# A minibinder against a Rickettsia antibiotic resistance kinase

The surface covered by the binder is a group of β-strands and their connecting loops on the aminoglycoside/hydroxyurea antibiotic resistance kinase of Rickettsia. The strands expose mostly hydrophobic side chains, while the loops add polar groups and a phenylalanine. Nothing here has been assayed: the structures and all effects on binding are a model's predictions.

Target sequence, possibly a single domain of the kinase: MFYQGIKITGYQNNKPIILKLSFAAQDLVNEAEALKAFSGFGAVAILAQKDNALLLERAVSSISLKEYSSDNKIAIACKVMSVLHKASVPKIHHFPNIKDQLKALDKEWDLPKTYLQKARKLRDELLQNSEPQILLHGDLHHENILQNDKQWVVIDPKRVIGYPINEVCAFIMV

Starting binder, 66 residues: DFLEEIYRAAKKLKSRAERERFVNAFWRRHIRLAASESGELSESEIEALIRLAERFRKLRRRLLNN

In silico complex, binder last:
Amino acid sequence: MFYQGIKITGYQNNKPIILKLSFAAQDLVNEAEALKAFSGFGAVAILAQKDNALLLERAVSSISLKEYSSDNKIAIACKVMSVLHKASVPKIHHFPNIKDQLKALDKEWDLPKTYLQKARKLRDELLQNSEPQILLHGDLHHENILQNDKQWVVIDPKRVIGYPINEVCAFIMV
Amino acid sequence: DFLEEIYRAAKKLKSRAERERFVNAFWRRHIRLAASESGELSESEIEALIRLAERFRKLRRRLLNN
Repeated sequence: MFYQGIKITGYQNNKPIILKLSFAAQDLVNEAEALKAFSGFGAVAILAQKDNALLLERAVSSISLKEYSSDNKIAIACKVMSVLHKASVPKIHHFPNIKDQLKALDKEWDLPKTYLQKARKLRDELLQNSEPQILLHGDLHHENILQNDKQWVVIDPKRVIGYPINEVCAFIMV
Repeated sequence: DFLEEIYRAAKKLKSRAERERFVNAFWRRHIRLAASESGELSESEIEALIRLAERFRKLRRRLLNN
């Protein structure tokens, strides 16, 4: 929890749970919207929701893909992505679009021009994708893929609209 | 009550950032202590934690809006 909330692990009627509390209620509302959109597509389940609180099922063992000691991590991540990306974009939403997020590269940055030019070129190449946009997790790195019994589930979706290739960046960079 | 004591202590800090850090540190500590003692979180305990968090949210708003 960066500095606006707290995560509490525990049990309720012998069920493992996580209770999230935050001063920034909008963050929990955003997370709940993302988890609802991914419902049945490999994200952890919401048990209850209030403006400043979110109660979630907790994965057990909760070993993350980062901690997992198998050579098949890429295969696991690909399977997780394939299931998540079957989720529909909600008919009514205000989810960010990857194209708008990448507009930040058009600002002036205190970076060498060659690095900024390379980044802008890569963005332009990625945005030439003609495939339909889909709902992305938006931050799918190794620590957000947890073992839950014999399955893998995702946590902390950011709900971004974009292309499948955009999902890979967080996984590669971690 | 202890929330008014926290308010009075935080009010003595001059900057908004200092007041915010002070209140945030207290609410995280108190919520964690209340939750970690049981391990089991009944529906009534979860409601109590939510109400405590709401009380801290109101206190924080008072400190940051003056």

Helix 2 of the binder lies across target I6, I8 and L21, and helix 3 covers target L19, A53 and L55. Both helices reach target F23, and the loop between them runs beside target Y11. In each round, a script mutates the best design so far, called the baseline. Mutations always refer to the binder.

## Helix 2 and the target strands

In round 1, the binder carrying R28N is predicted to bind far more loosely than the baseline. Binder R28 hydrogen-bonds to the backbone of target Y3, whereas the variant cannot be placed reliably on the target. Asparagine is also a hydrogen-bond donor, but it may be too short to span the gap. The mutation is dropped.

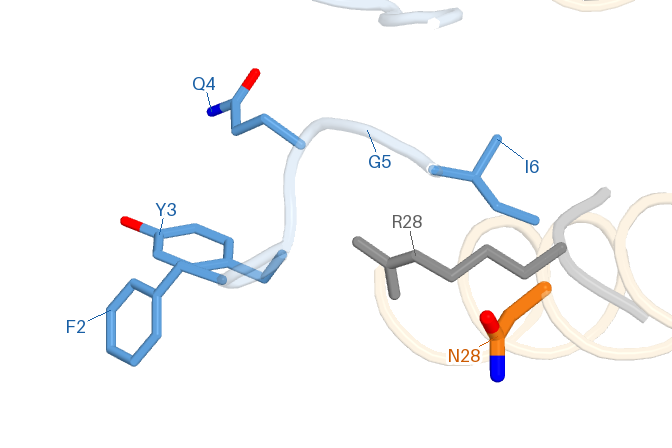
R28N overlaid on the earlier pose, with the old side chain in gray, the new one in orange and target residues F2 to I6 in blue. Only one of the repeated predictions is pictured each time, with dashes for its possible hydrogen bonds; the text follows the consensus of the predictions, so the two can differ.

Predicted affinity following I31V, E54A and R57L in round 2 turns out much lower, and no dependable complex emerges. In the baseline, binder I31 rests against target I6, I8 and L21, while on helix 3, E54 grazes target N52 and R57 lies against target F23. Shortening the side chains may leave gaps at both hydrophobic sites, though their shares of the loss cannot be separated. None is kept.

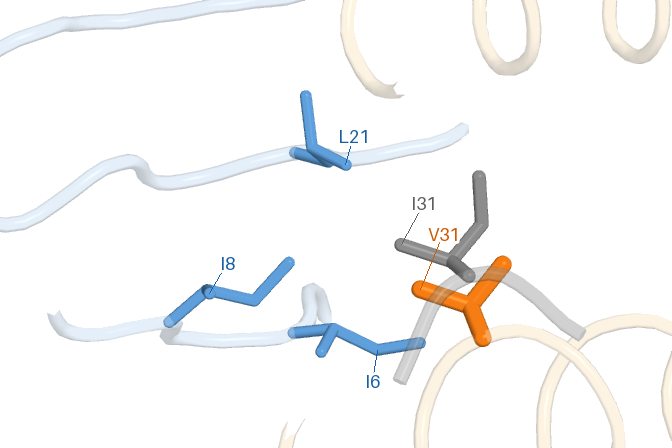
I31V with target I6, I8 and L21.

## The connecting loop and its flanking helices

Introducing L41A in round 3 decreases the computed affinity. The alanine keeps the backbone hydrogen bond that L41 makes with target Y11 and adds one with target T9, but the binder shifts. Its E40 gains a salt bridge with target R58, while its W27, R28 and I31 lose contact with target G5, Y3 and I8, respectively. The new polar contacts apparently do not repay the disturbance of helix 2, and the baseline stands.

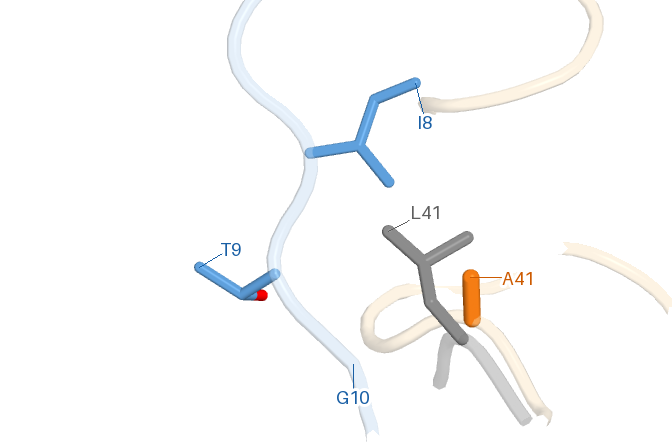
L41A near target I8, T9 and G10, with the old binder overlaid on the new pose.

Round 4 combines L41H and R60F. Of the baseline and this variant, the better predicted binder is the baseline, by a wide margin. Neither the backbone bond from binder L41 to target Y11 nor the contact of binder R60 with target F23 can be followed into the variant, whose placement is uncertain. Either ring might fit poorly, and both are discarded.

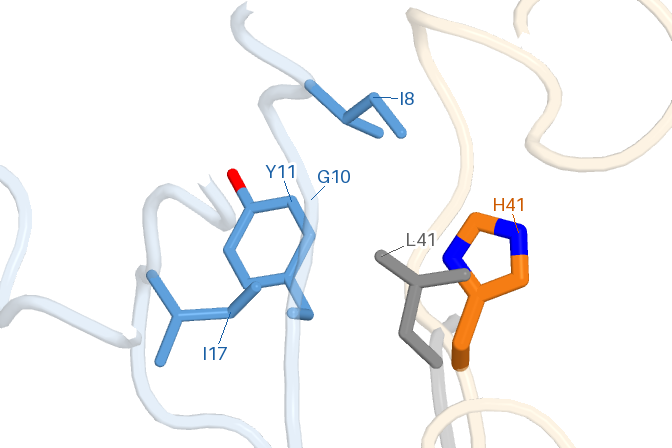
L41H overlaid on the earlier pose, near target I8, G10, Y11 and I17.

Round 5 sets R32M with L41H against the baseline, and the prediction is worse. Methionine touches target I6 as arginine did, and histidine meets target I8 and hydrogen-bonds to the backbones of target T9 and Y11. The binder again shifts, however, separating its W27 from target G5 and I6 and its I31 from target I8. The resemblance to round 3 suggests that leucine at position 41 helps set how helix 2 lies. The pair is dropped.

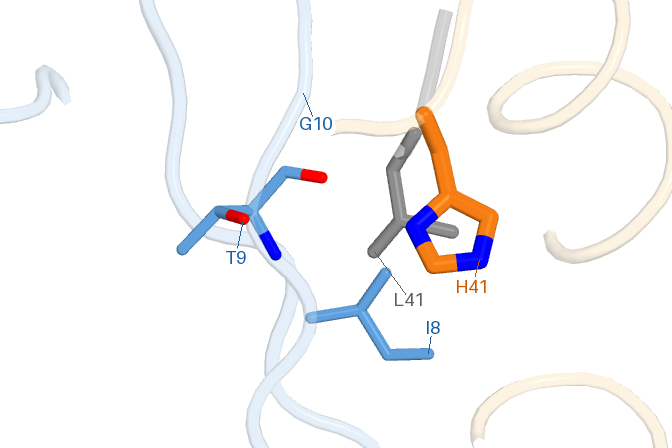
L41H beside target I8, T9 and G10, with the old binder overlaid on the new pose.

According to the structural model, R28T, E40L and I50D in round 6 greatly decrease binding, leaving no trustworthy pose. In the baseline, binder R28 bonds to target Y3, E40 lies along target Y11 and Q12 and bonds to the N13 backbone, and I50 covers target A53. Threonine lacks arginine's reach, leucine has no polar side chain, and aspartate brings charge to a nonpolar contact. Any of these could be responsible, and none is retained.

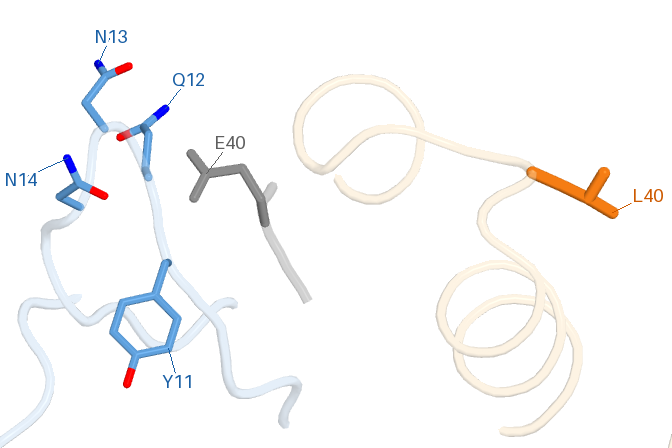
E40L overlaid on the earlier pose, beside target Y11, Q12, N13 and N14.

With I31W, L41S and I50S in round 7, the binder is expected to hold the target far more loosely, and its position is unresolved. Tryptophan may crowd the space that I31 fills among target I6, I8 and L21. The serines remove hydrophobic bulk beside target Y11 and A53. The cause is not isolated, and the baseline stays.

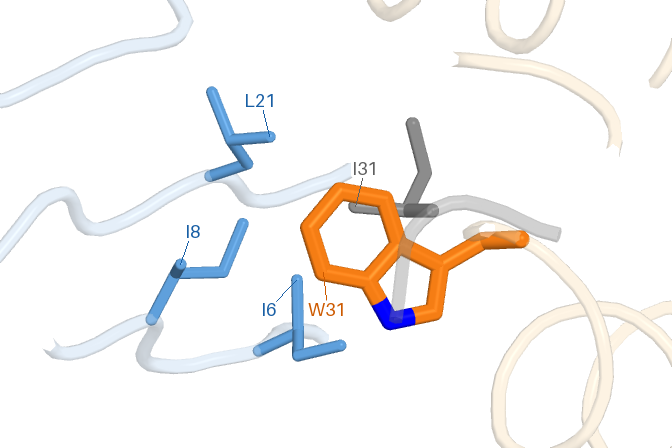
I31W overlaid on the earlier pose, among target I6, I8 and L21.

Modelled affinity following S36G in round 8 turns out higher. Neither serine nor glycine at this loop position makes a steady contact with the target. Elsewhere, binder W27 gains target Q4 and R28 gains target I6, while E40 loses target Q12. Glycine permits backbone angles that serine disfavors, so it may let the loop and helix 2 settle more comfortably. S36G enters the baseline.

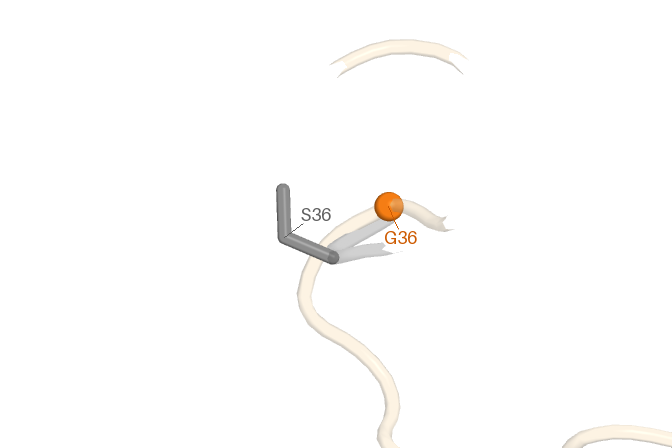
S36G, with no target residue close enough to be drawn.

## Around target F23

Introducing E43V and R60N in round 9 sharply decreases predicted affinity, and the model finds no convincing placement. Binder E43 only brushes target Q12, whereas R60 lies against target F23. Losing arginine's long side chain beside that ring is a plausible cause, although valine is also a poorer helix former than glutamate. Both are set aside.

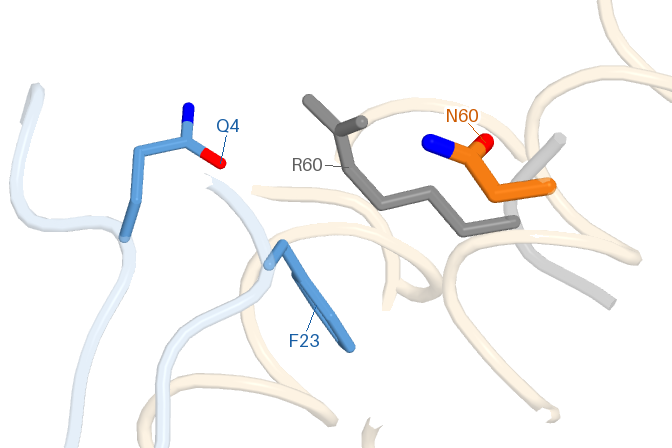
R60N overlaid on the earlier pose, near target Q4 and F23.

Round 10 brings W27I and G39R, and of the two designs the better predicted binder is the variant. Tryptophan spreads over target Q4, G5, I6, L21, S22 and F23, while isoleucine touches only F23. Arginine keeps glycine's backbone bond to target Y11. Binder R28 now reaches target F23 as F56 leaves it, S38 bonds to target T9, and E40 regains target Q12. The large ring is evidently dispensable, perhaps because its neighbors can rearrange, but neither mutation can be credited alone. Both join the baseline.

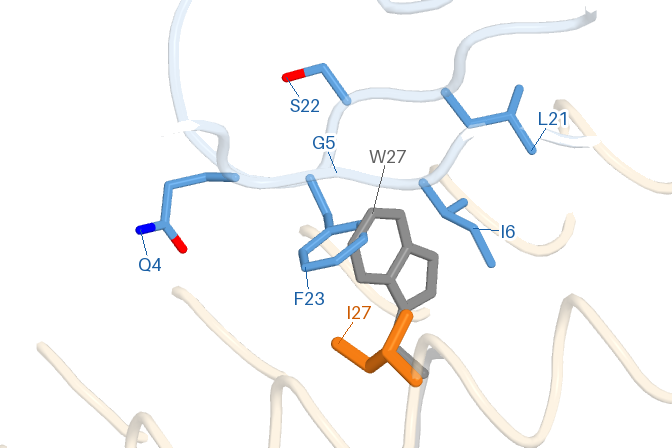
W27I with target Q4, G5, I6, L21, S22 and F23.

For N24G, I27S and R32F in round 11, the computed comparison with the baseline is far worse, with no reliable binding mode. Baseline N24 hydrogen-bonds to target Q4 and, like I27, touches target F23, while R32 rests on target I6. Glycine removes the polar side chain and may loosen helix 2, serine offers less surface, and phenylalanine may be awkward beside I6. The combination is discarded without identifying a culprit.

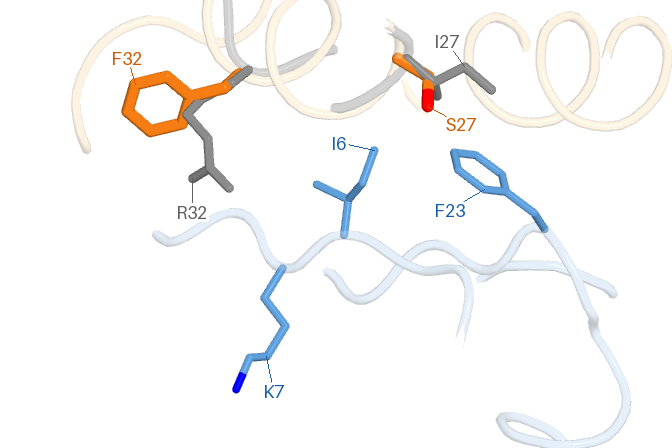
R32F and I27S near target I6, K7 and F23.

## Helix 3 and the neighboring contacts

According to the model, I46G in round 12 greatly decreases binding. Binder I46 fits against target Q12, L19 and L55, and the glycine variant has no well-defined pose. Glycine probably both uncovers the leucines and weakens the start of helix 3. Isoleucine stays.

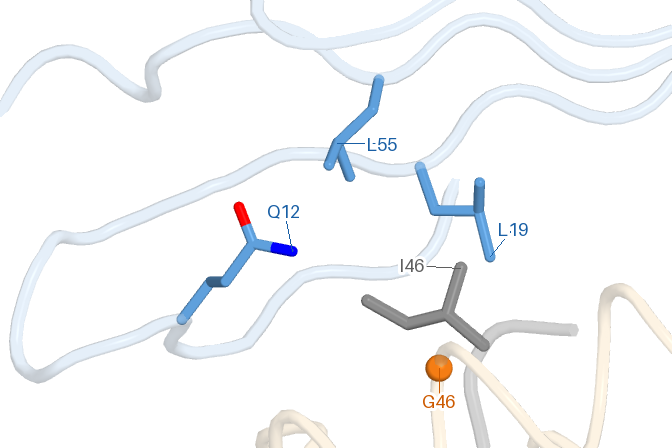
I46G with target Q12, L19 and L55.

Carrying E20D, I27V and L41A in round 13, the binder is predicted to bind much more loosely and cannot be positioned with confidence. Baseline E20 skims target Q4, I27 touches target F23, and L41 pairs with the target Y11 backbone. L41A is a reasonable suspect because it was unfavorable alone in round 3, but the other shortenings may contribute. The baseline is unchanged.

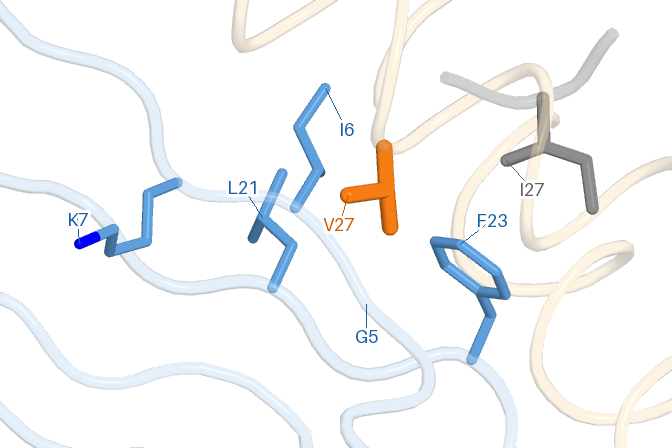
I27V overlaid on the earlier pose, near target G5, I6, K7, L21 and F23.

Predicted affinity following E20D, I27S and A53N in round 14 turns out higher. Aspartate gives up the marginal contact with target Q4, and serine still touches target F23. Asparagine keeps alanine's contact with target L21 and adds a hydrogen bond to the target S22 backbone. Binder R57 gains bonds to the backbones of target F23 and A24, although S38 loses its bond to target T9. Satisfying this exposed backbone may explain the gain, but no mutation is isolated. All are carried forward, including E20D and I27S, which earlier appeared in unfavorable combinations.

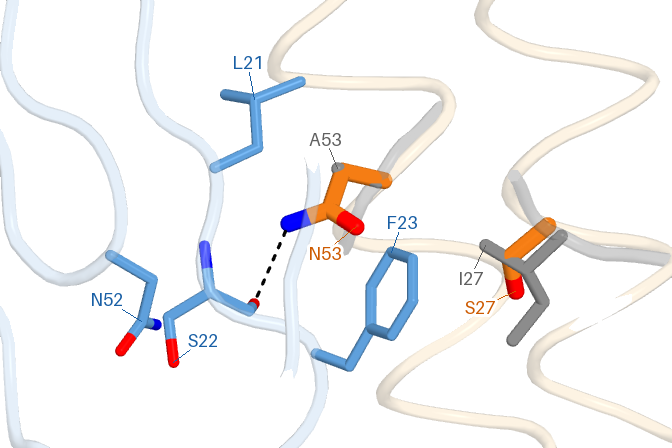
A53N and I27S with target L21, S22, F23 and N52.

Introducing R39L and N53L in round 15 greatly decreases the expected affinity. Binder L39 preserves the backbone bond to target Y11. Binder L53 touches target L21 and F23 but cannot replace asparagine's bond to S22. Binder N24 also loses its bond to target Q4, and I31 leaves target I8. The result is consistent with a need for hydrogen bonding at position 53, although R39L may share the blame. Neither is kept.

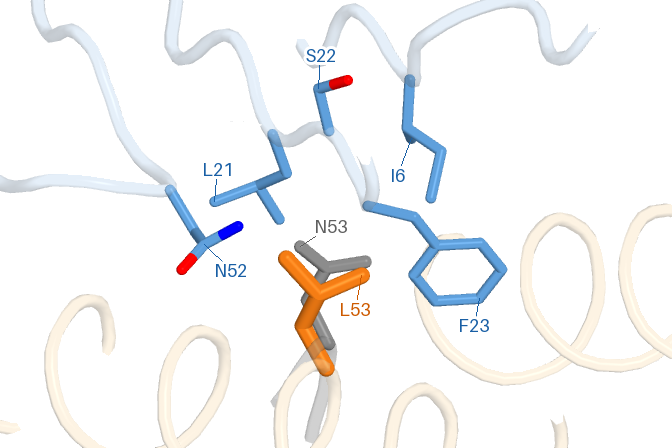
N53L among target I6, L21, S22, F23 and N52.

Round 16 tests L49M and E54W, and the better predicted binder of the two designs is the baseline. Methionine meets target L19 as leucine did, but tryptophan only grazes target N52, to which glutamate was hydrogen-bonded. Binder N24 loses its bond to target Q4, and around target F23, binder N53 and F56 replace S27 and R28. The lost polar contacts may account for the decline, and both mutations are dropped.

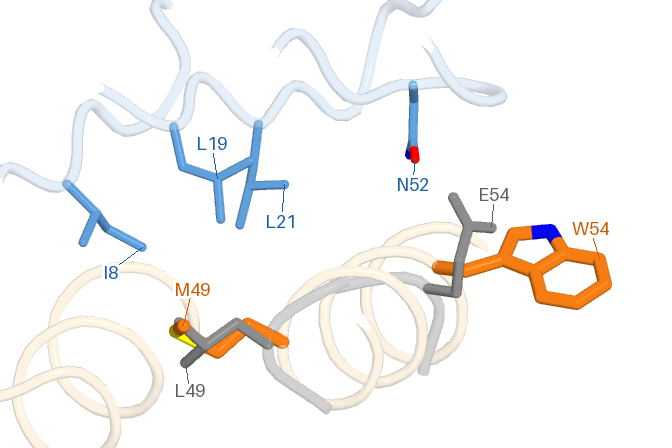
L49M and E54W with target I8, L19, L21 and N52.

## What the target asks of a binder

The best design is that of round 14, which differs from the start by E20D, W27S, S36G, G39R and A53N. It has a confidently modelled interface and is predicted to bind far better than the starting design.

Final binder: DFLEEIYRAAKKLKSRAERDRFVNAFSRRHIRLAAGESRELSESEIEALIRLNERFRKLRRRLLNN

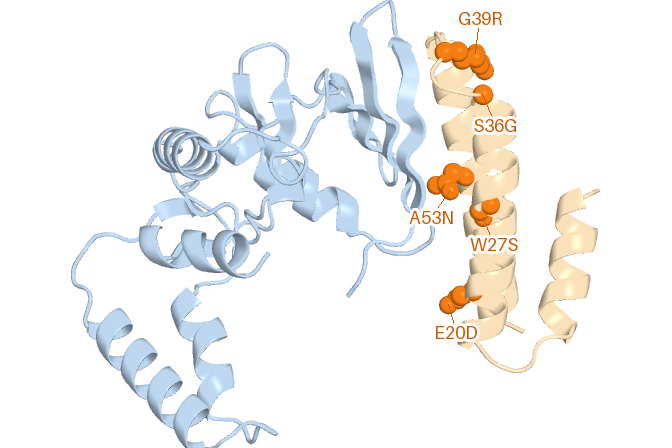
The final complex, with the target in pale blue, the binder in pale orange and side chains that differ from the start as orange spheres.

The predictions favor medium-sized aliphatic side chains over the strands: binder I31 against target I6, I8 and L21, I46 and L49 over target L19, and I50 against target A53. Of these, only I46 is tested alone. In the binder's loop, they favor glycine at 36, leucine at 41 and backbone pairing of positions 39 and 41 with target Y11.

Around target F23, the favored design has a small residue at binder position 27 and long arginines at 28, 57 and 60. Polar side chains complete the rim, with binder N24 bonding to target Q4, N53 and R57 to the backbone of target S22 to A24, E54 to target N52, and E47 forming a salt bridge with target K50.

The predictions argue against shortening binder R28, stripping the side chain from I46 or replacing L41. Less directly, they discourage resizing I31, making position 50 polar and exchanging the rim's hydrogen bonds for hydrophobic bulk.